Interviewer: The target is a cytoplasmic protein from Xanthomonadales, possibly a single domain of it: MTQVQTRMSRTSELSFNRQALASSQIAVCVYCLKEFQPSRITEWVDEGSGGETALCPFCDIDAVAGFNGEVDSAWVADEHRKQLEYK
The starting binder is a nanobody, numbered sequentially along its chain: QVQLVESGGGLVQAGGSLRLSCAASGRTERIRAMGWFRQAPGKEREFVAAIHLKIDITYYADSVKGRFTISRDNAKNTVYLQMNSLKPEDTAVYYCAAGLGRFWIRQFDKNAYWGQGTQVTVSS

Structure prediction before any mutation:
Amino acid sequence: MTQVQTRMSRTSELSFNRQALASSQIAVCVYCLKEFQPSRITEWVDEGSGGETALCPFCDIDAVAGFNGEVDSAWVADEHRKQLEYK
Amino acid sequence: QVQLVESGGGLVQAGGSLRLSCAASGRTERIRAMGWFRQAPGKEREFVAAIHLKIDITYYADSVKGRFTISRDNAKNTVYLQMNSLKPEDTAVYYCAAGLGRFWIRQFDKNAYWGQGTQVTVSS
């Protein structure tokens, strides 16, 4: 099942992701497409209810996802396209 | 903690123009994005336009692209929506929203501050 392989590399969604990013090997902003160490993230949005969402340290957009191992570049490209088509 | 006040609504003939303003006050230093939503009677509130206040990236709903322009003043406490070539289907209450960093994603309006709205009516 492709779902299991996809989930093994990506560690987070684009929101409520502070804990997932803290334990991730790499972070990727799907808006500006930069990859970086999660420790570079210095600003977070408090979502209420105790959850927090990362802001990209380069473009300030809340579009950061985490990965362990390989970055799923197809998923990143698809999410990047969605960033440009706000509905 | 943050208060948003819309102004500039009114009655206008189709093809006309209006300029909406939204002034933010209170603890505004953490606001990262501001935007506009609208709600027509019997319909769900829909996104219109937004601007990221740090990097000035703008977004528009397809239904308003080319006709509406979002902008802000130098103080970053006020945003504007210039509405040109207005159509009767633009008739709605227009709400200003301000968010802490969820400018672009589908959940922008979930934790935003909201104004009370300003009525725009476009007559034929």
Every effect on binding discussed here is a computed judgement, taken from how a structure prediction model scores the interface, and the structures are computed too; nothing is measured. The first mutant is R32V + W104M, in CDR1 and CDR3. How does it do?

Designer: It is disfavored by the calculation, so the starting design remains the parent. R32V swaps a long positive side chain for a small greasy one, and W104M swaps a large aromatic for a flexible, unbranched side chain. The model settles on no reliable placement for either parent or mutant, so there are no trustworthy contacts to explain the drop, and the two mutations can't be separated.

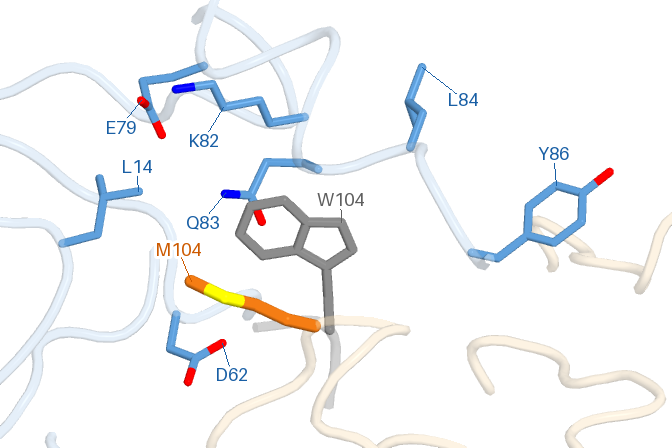
W104M in close-up, with the old side chain gray, the new one orange and target residues, including L14, Q83 and Y86, blue. Throughout, dashed lines are the polar contacts of just the one model drawn; some don't hold up in repeat predictions, and the text doesn't count them.

Interviewer: Next is K54R + N111T, one mutation in CDR2 and one in CDR3.

Designer: The calculation sees essentially no difference, and the parent stays. K54R keeps the positive charge, while N111T exchanges one small polar side chain for another. Such conservative chemistry fits a flat result, but the binder still has no dependable position on the target, so that is only a guess.

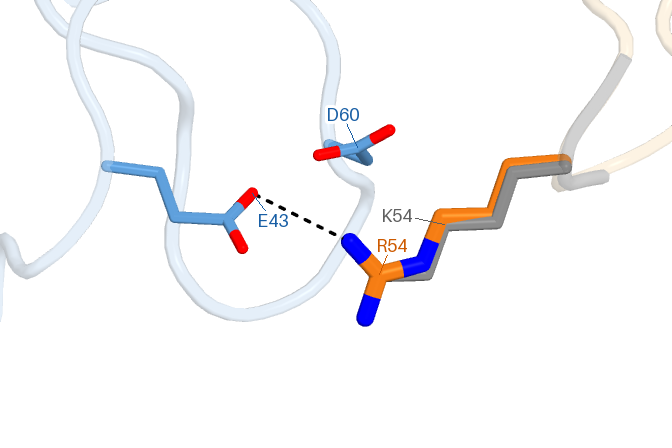
K54R in close-up, with target residues E43 and D60.

Interviewer: Then I57V + I105F. The first trims a greasy CDR2 side chain, and the second puts an aromatic ring in CDR3.

Designer: This mutant is predicted to bind about as well as the parent, which is kept. Both positions stay hydrophobic. Without a trustworthy pose, I can't say whether either side chain meets the target at all.

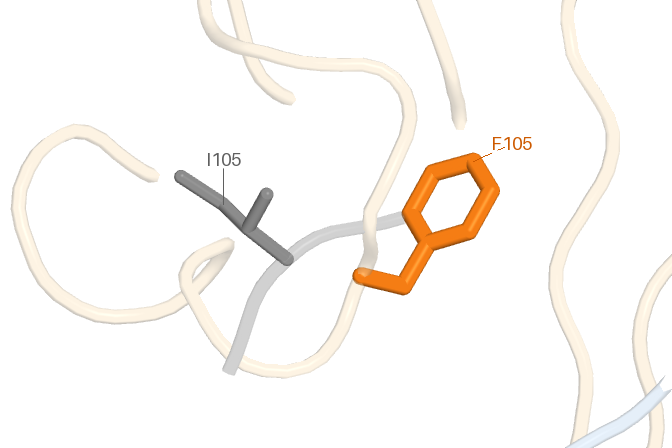
I105F in close-up, with the old binder laid onto the new pose and no target residue near enough to be drawn.

Interviewer: Now a single mutation in CDR2, H52I.

Designer: It is a poorer predicted binder, and H52 is retained. Histidine is polar and aromatic; isoleucine is neither. As the only mutation here, it owns the result, but the predicted placement is too uncertain to supply a reason.

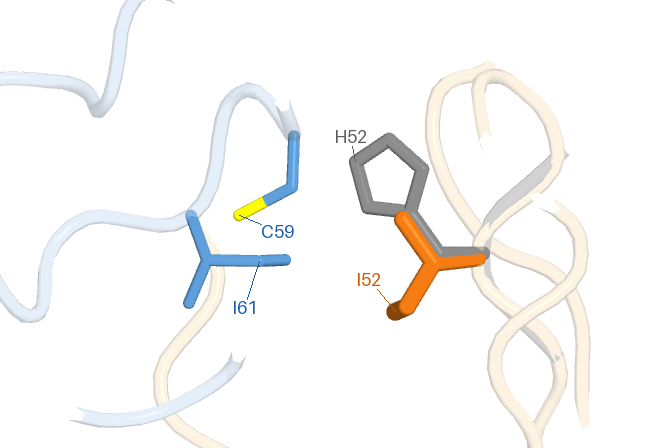
H52I in close-up, with the old binder laid onto the new pose and target residues C59 and I61.

Interviewer: Another single mutation, I31T in CDR1, trades a greasy side chain for a smaller polar one.

Designer: The calculation rates it level with the parent, so I31 remains. The pose is still unreliable, and no contact accounts for the indifference.

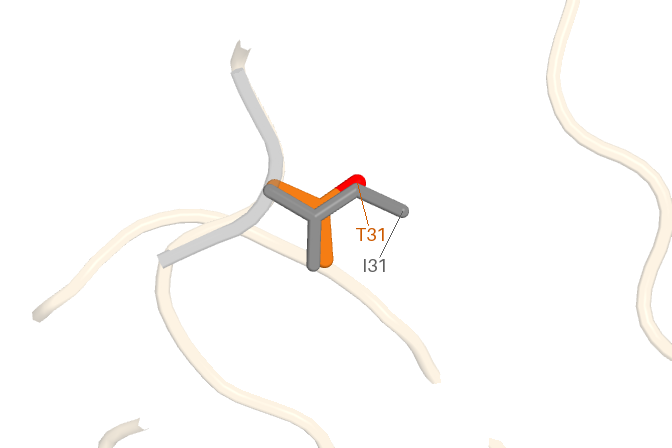
I31T in close-up, with the old binder laid onto the new pose and no target residue near enough to be drawn.

Interviewer: What about R32K + G101R + W104G + N111Y? That is one mutation in CDR1 and three in CDR3.

Designer: It is disfavored by the calculation, and none of the four is carried forward. R32K preserves charge, G101R adds it, W104G removes a whole aromatic side chain and N111Y adds one. With four mutations together and no firm pose on either side, the blame can't be assigned.

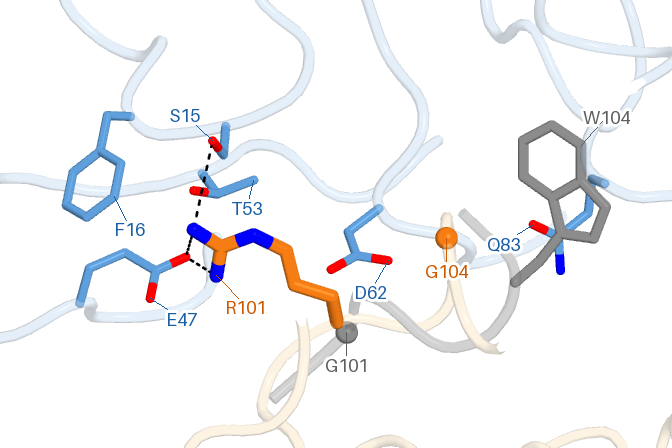
G101R and W104G in close-up, with the old binder laid onto the new pose and target residues including E47, D62 and Q83.

Interviewer: The next mutant is K54I + Y59V + L100F + W104S, split between CDR2 and CDR3.

Designer: The model predicts a poorer binder, and the parent is unchanged. K54I gives up a positive charge, Y59V and W104S each give up an aromatic ring, and L100F adds one. Any of these could matter, but no reliable contacts exist to choose among them.

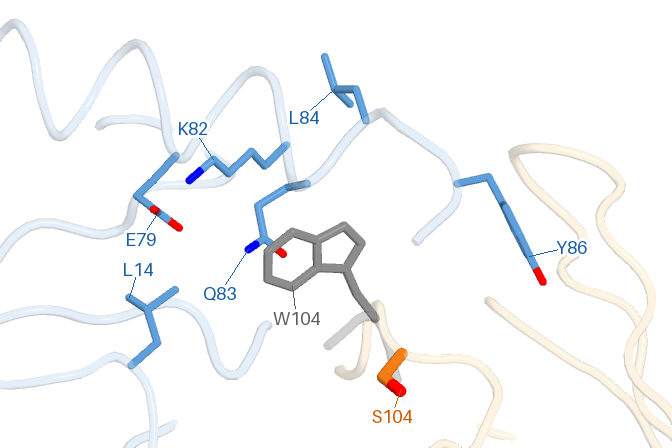
W104S in close-up, with target residues including L14, Q83 and Y86.

Interviewer: R32K + G101F + F103R + I105Y comes next, with one mutation in CDR1 and three in CDR3.

Designer: This one is favored by the calculation and becomes the new parent, carrying all four mutations. It also brings the first confident contacts. Binder K32 forms salt bridges with the target's E43 and D60, and R103 forms one with D62 plus a hydrogen bond to Q83. F101 and Y105 have no steady contact. I infer that positive side chains suit this acidic patch. Still, R32K also appears in the disfavored four-mutation set, so it doesn't guarantee a gain, and the credit here is shared.

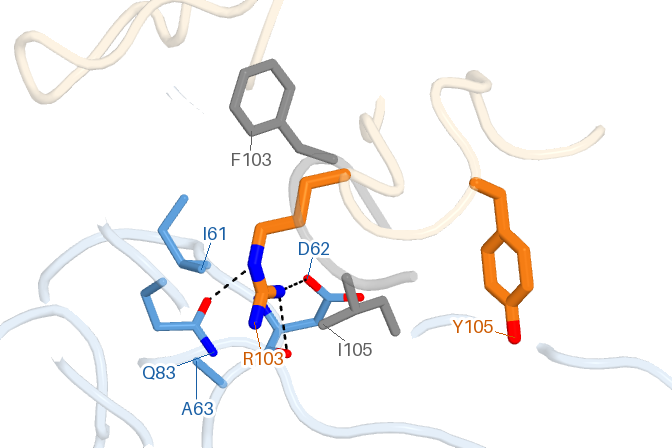
F103R and I105Y in close-up, with target residues I61, D62, A63 and Q83.

Interviewer: On that parent, T58E places a negative charge in CDR2.

Designer: It makes no real difference to the prediction, so T58 stays. Both T58 and E58 only graze the target's K87. Opposite charges could attract, but the model shows no salt bridge, which may be why nothing is gained. Nearby, binder Y59 now rests against Y86, without a visible benefit in the ranking.

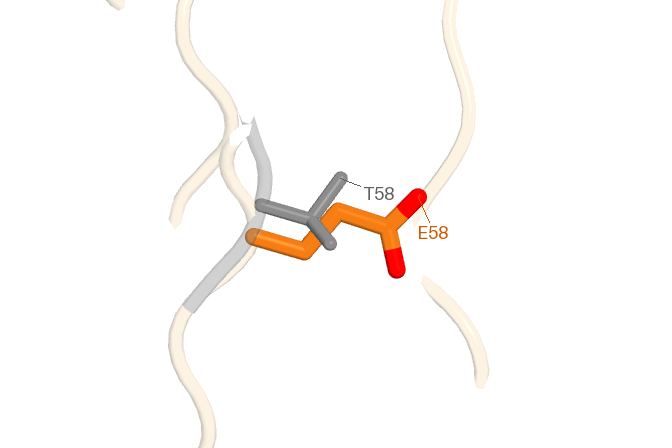
T58E in close-up, with no target residue near enough to be drawn.

Interviewer: K110A is a single mutation late in CDR3, from a long charged side chain to a very small one.

Designer: It is a better predicted binder, and A110 joins the parent. That may surprise, because K110 has a salt bridge with the target's D46, and A110 merely sits against that residue. Elsewhere, K54 gains a hydrogen bond to the backbone of P57 and R106 gains one to Y86, while K32 loses its salt bridges with E43 and D60 but rests against E43. The gain belongs to K110A, though the mixed contacts don't fully explain it. The inference is modest: a salt bridge in the model isn't always worth keeping.

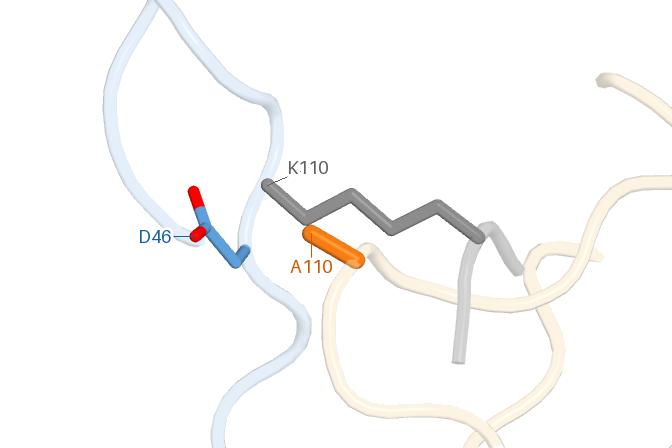
K110A in close-up, with target residue D46.

Interviewer: Next, R103V + D109N. Both mutations remove a charge from CDR3.

Designer: The calculation strongly disfavors it, and the parent holds. R103 touches D62 and Y86, hydrogen-bonds to Q83 and makes a backbone hydrogen bond to Y86; V103 keeps only the contact with Y86. D109 lies against V45, whereas N109 just grazes V45 and D46. New contacts from K65 to the backbone of K87 and from R102 to D62 don't rescue the ranking. A looser hold around V45 may contribute, but the two mutations aren't separated.

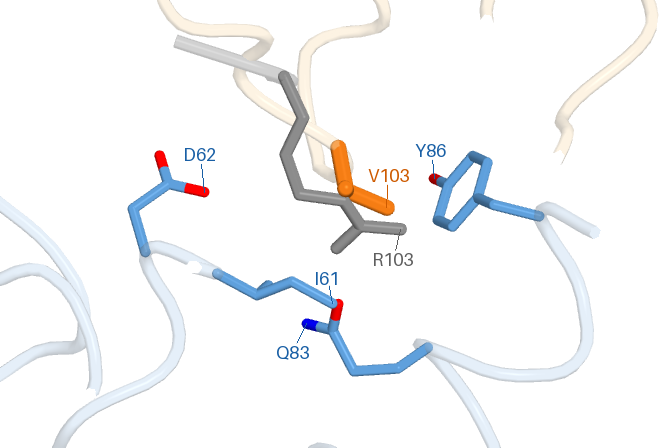
R103V in close-up, with target residues I61, D62, Q83 and Y86.

Interviewer: H52D + Y59R changes two CDR2 positions, one to a negative side chain and one to a positive.

Designer: It is a far poorer predicted binder, and the parent keeps H52 and Y59. In the parent, H52 rests on the target's I61 and Y59 grazes it. In the mutant, the confident pose disappears. One plausible reason is that a negative charge at 52 is badly placed near the acidic D60 and D62. Y59R could be equally responsible.

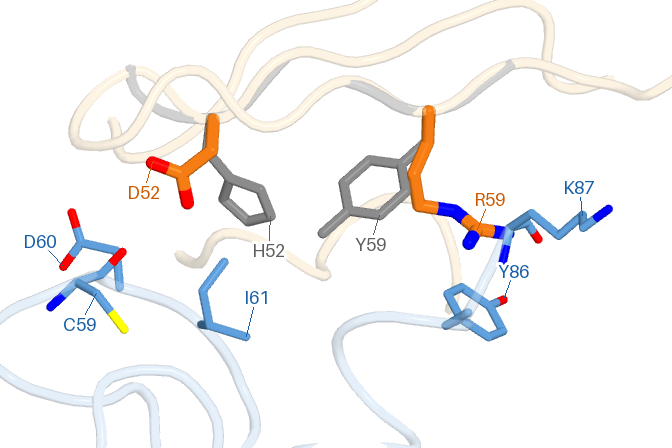
H52D and Y59R in close-up, laid onto the earlier design's pose, with target residues including D60, I61 and Y86.

Interviewer: Now Y59K + L100I + F101T + W104I, one mutation in CDR2 and three in CDR3.

Designer: This mutant is heavily disfavored, and the parent stands. L100 rests on V45 and L55, F101 grazes V45, L55 and D62, and W104 contacts Y86, also through a backbone hydrogen bond. All of that is lost with the confident pose. Y59K, like Y59R, replaces an aromatic with a positive side chain in a mutant that loses its pose. That hints that tyrosine matters at 59, but both mutants carry other mutations.

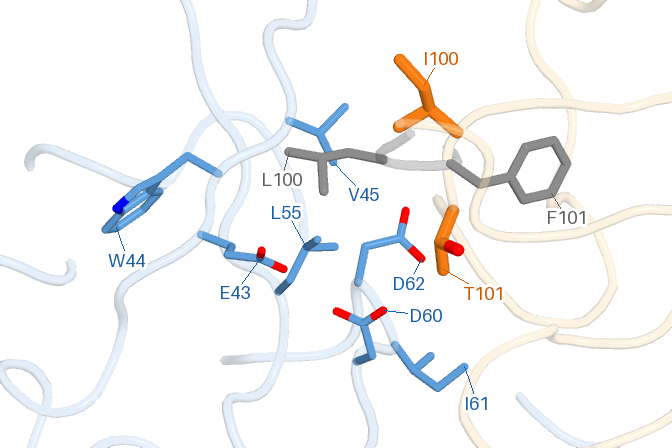
L100I and F101T in close-up, with target residues including E43, V45, L55 and D62.

Interviewer: H52I returns, now on the newer parent and paired with L100R in CDR3.

Designer: The pair is favored by the calculation, and I52 and R100 enter the parent. I52 lies against D60 where H52 meets I61. R100 keeps L100's contacts with V45 and L55 and adds a salt bridge with E43. R30 now rests against E43 too, and K32 forms a salt bridge with it. Attraction between arginine and the negative E43 is a reasonable explanation, though H52I isn't isolated on this parent. Alone on the starting design, it is disfavored.

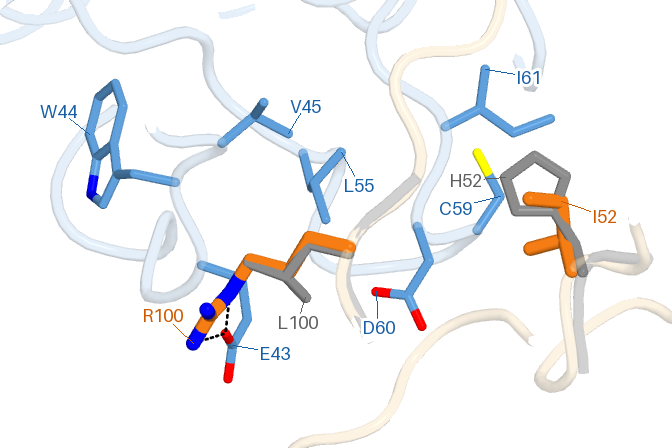
H52I and L100R in close-up, with target residues including E43, V45, L55, D60 and I61.

Interviewer: What happens with I52M + I57L + R106P + D109L, spread over CDR2 and CDR3?

Designer: The calculation marks it down severely, and the parent is unchanged. M52 and L57 still find contacts, with D60 and I61 and with Y31. The losses are in CDR3. R106 has hydrogen bonds to Y86 and to the backbone of K87, while P106 only brushes Y86. D109 touches V45 and D46 and hydrogen-bonds to the backbone of D46, while L109 has no steady contact. The binder also shifts: R103 moves onto L14, S15 and A63, and R30 loses its salt bridge with E43. Proline and leucine can't replace those side-chain hydrogen bonds, a likely part of the problem, though four mutations share the result.

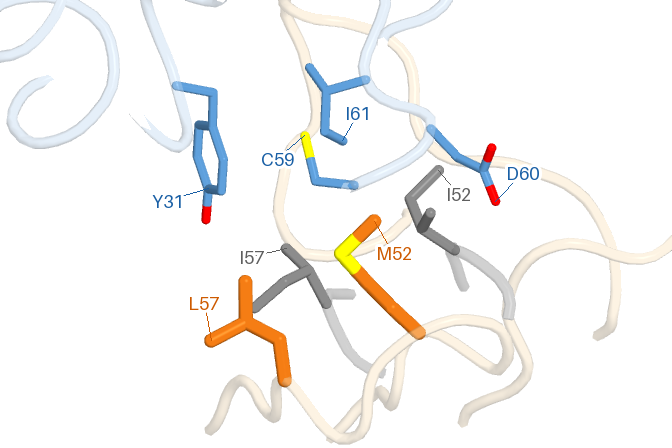
I52M and I57L in close-up, with target residues Y31, C59, D60 and I61.

Interviewer: Then I52Y + I57H, which puts two larger, more polar side chains in CDR2.

Designer: It is a poorer predicted binder, so both isoleucines stay. Locally, it looks richer: Y52 touches D60 and I61 and hydrogen-bonds to D62, while H57 hydrogen-bonds to Y31 and touches I61. R103 also gains a salt bridge with D62. Against that, R100 loses its contact with V45 and R103 loses Y86. The contacts don't settle why the ranking falls; extra polar contacts simply don't ensure a better prediction.

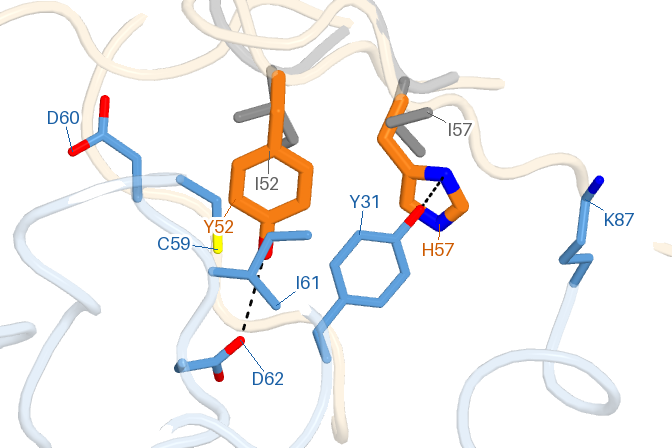
I52Y and I57H in close-up, with target residues including Y31, D60, I61, D62 and K87.

Interviewer: I31T comes back as well, now with Q107D in CDR3.

Designer: The mutant is favored, and T31 and D107 become part of the parent. Neither position has a steady target contact before or after. Elsewhere, R103 gains a salt bridge with D62, W104 moves from Y86 to L14, and K32 loses its salt bridge with E43. Those trades don't clearly explain the improvement. I31T alone is neutral on the starting design, but that doesn't prove D107 earns the credit here.

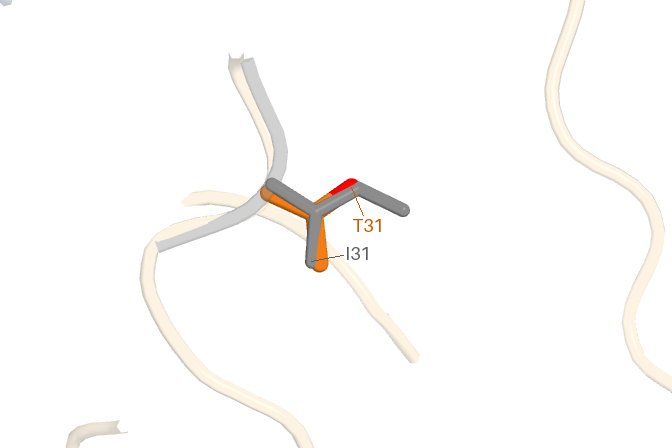
I31T in close-up, with no target residue near enough to be drawn.

Interviewer: And R103A + W104G, which shrinks two neighboring CDR3 side chains?

Designer: The calculation favors it, and both mutations are adopted. R103 has a salt bridge with D62, a hydrogen bond to Q83 and contacts with I61 and Y86. A103 gives those up but keeps a backbone hydrogen bond to D62. W104 rests on L14, while G104 barely meets Y86. In return, K32 regains its salt bridge with E43, and I57 and Y59 reach K87. I55 loses Y31 and I61, and R106 loses the backbone of K87. Perhaps the smaller side chains let the rest of the binder settle better, but the pair is untested separately.

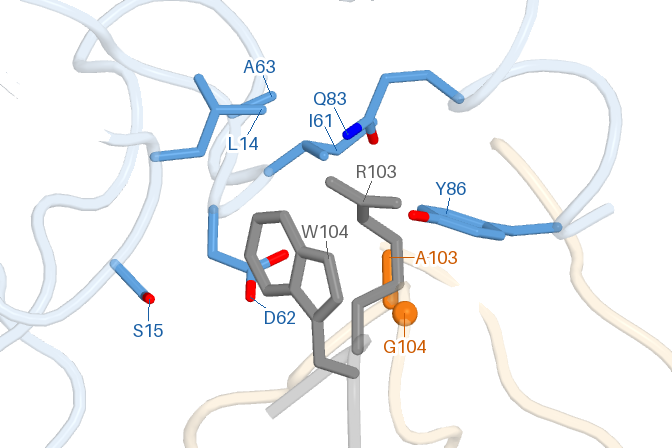
R103A and W104G in close-up, with target residues including L14, D62, Q83 and Y86.

Interviewer: Which design stands as the overall best?

Designer: The R103A + W104G mutant, which is predicted to be far better than the starting design. Its sequence is: QVQLVESGGGLVQAGGSLRLSCAASGRTERTKAMGWFRQAPGKEREFVAAIILKIDITYYADSVKGRFTISRDNAKNTVYLQMNSLKPEDTAVYYCAAGRFRAGYRDFDANAYWGQGTQVTVSS

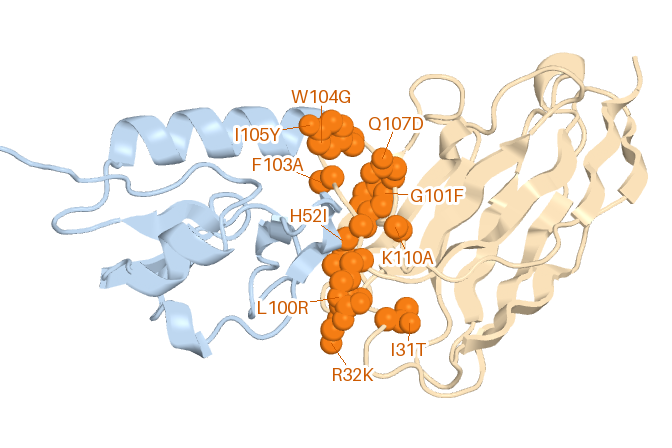
The whole final complex, with the target pale blue, the binder pale orange and side chains that differ from the start shown as orange spheres.

Interviewer: So what does this target want from a binder?

Designer: The predictions favor positive side chains around its acidic residues. In the final model, R30, K32 and R100 all form salt bridges with E43, K54 pairs with D60, and R102 pairs with E47. R100 also lies along V45 and L55, so its length and its charge both find a use. But charge isn't a universal remedy: K110A improves the prediction by itself, and R103A belongs to a favored pair.

Interviewer: And the other positions?

Designer: Position 52 seems to suit a hydrophobic side chain beside D60 and I61. Isoleucine is in the best design, although it is disfavored alone on the start; aspartate, methionine and tyrosine occur only in disfavored mutants. I57 meets Y31 and K87. Y59 meets Y86 and K87, and valine, arginine and lysine there all come in disfavored sets, so keeping the aromatic is the cautious choice. In CDR3, D109 touches V45 and D46 and hydrogen-bonds to the backbone of D46. Both mutants that replace it fare far worse, always with other mutations present. R106 offers a hydrogen bond to the backbone of Y86, which proline can't supply from its side chain.

Interviewer: What should a designer avoid?

Designer: The predictions argue against a negative charge at 52, against losing the polar side chains at 106 and 109, and against assuming that bulk at 103 and 104 is necessary. Alanine and glycine serve there in the best design, though glycine at 104 also appears in a disfavored set, so its value may depend on its surroundings. Finally, counting contacts isn't enough: I52Y + I57H gains several and still ranks lower.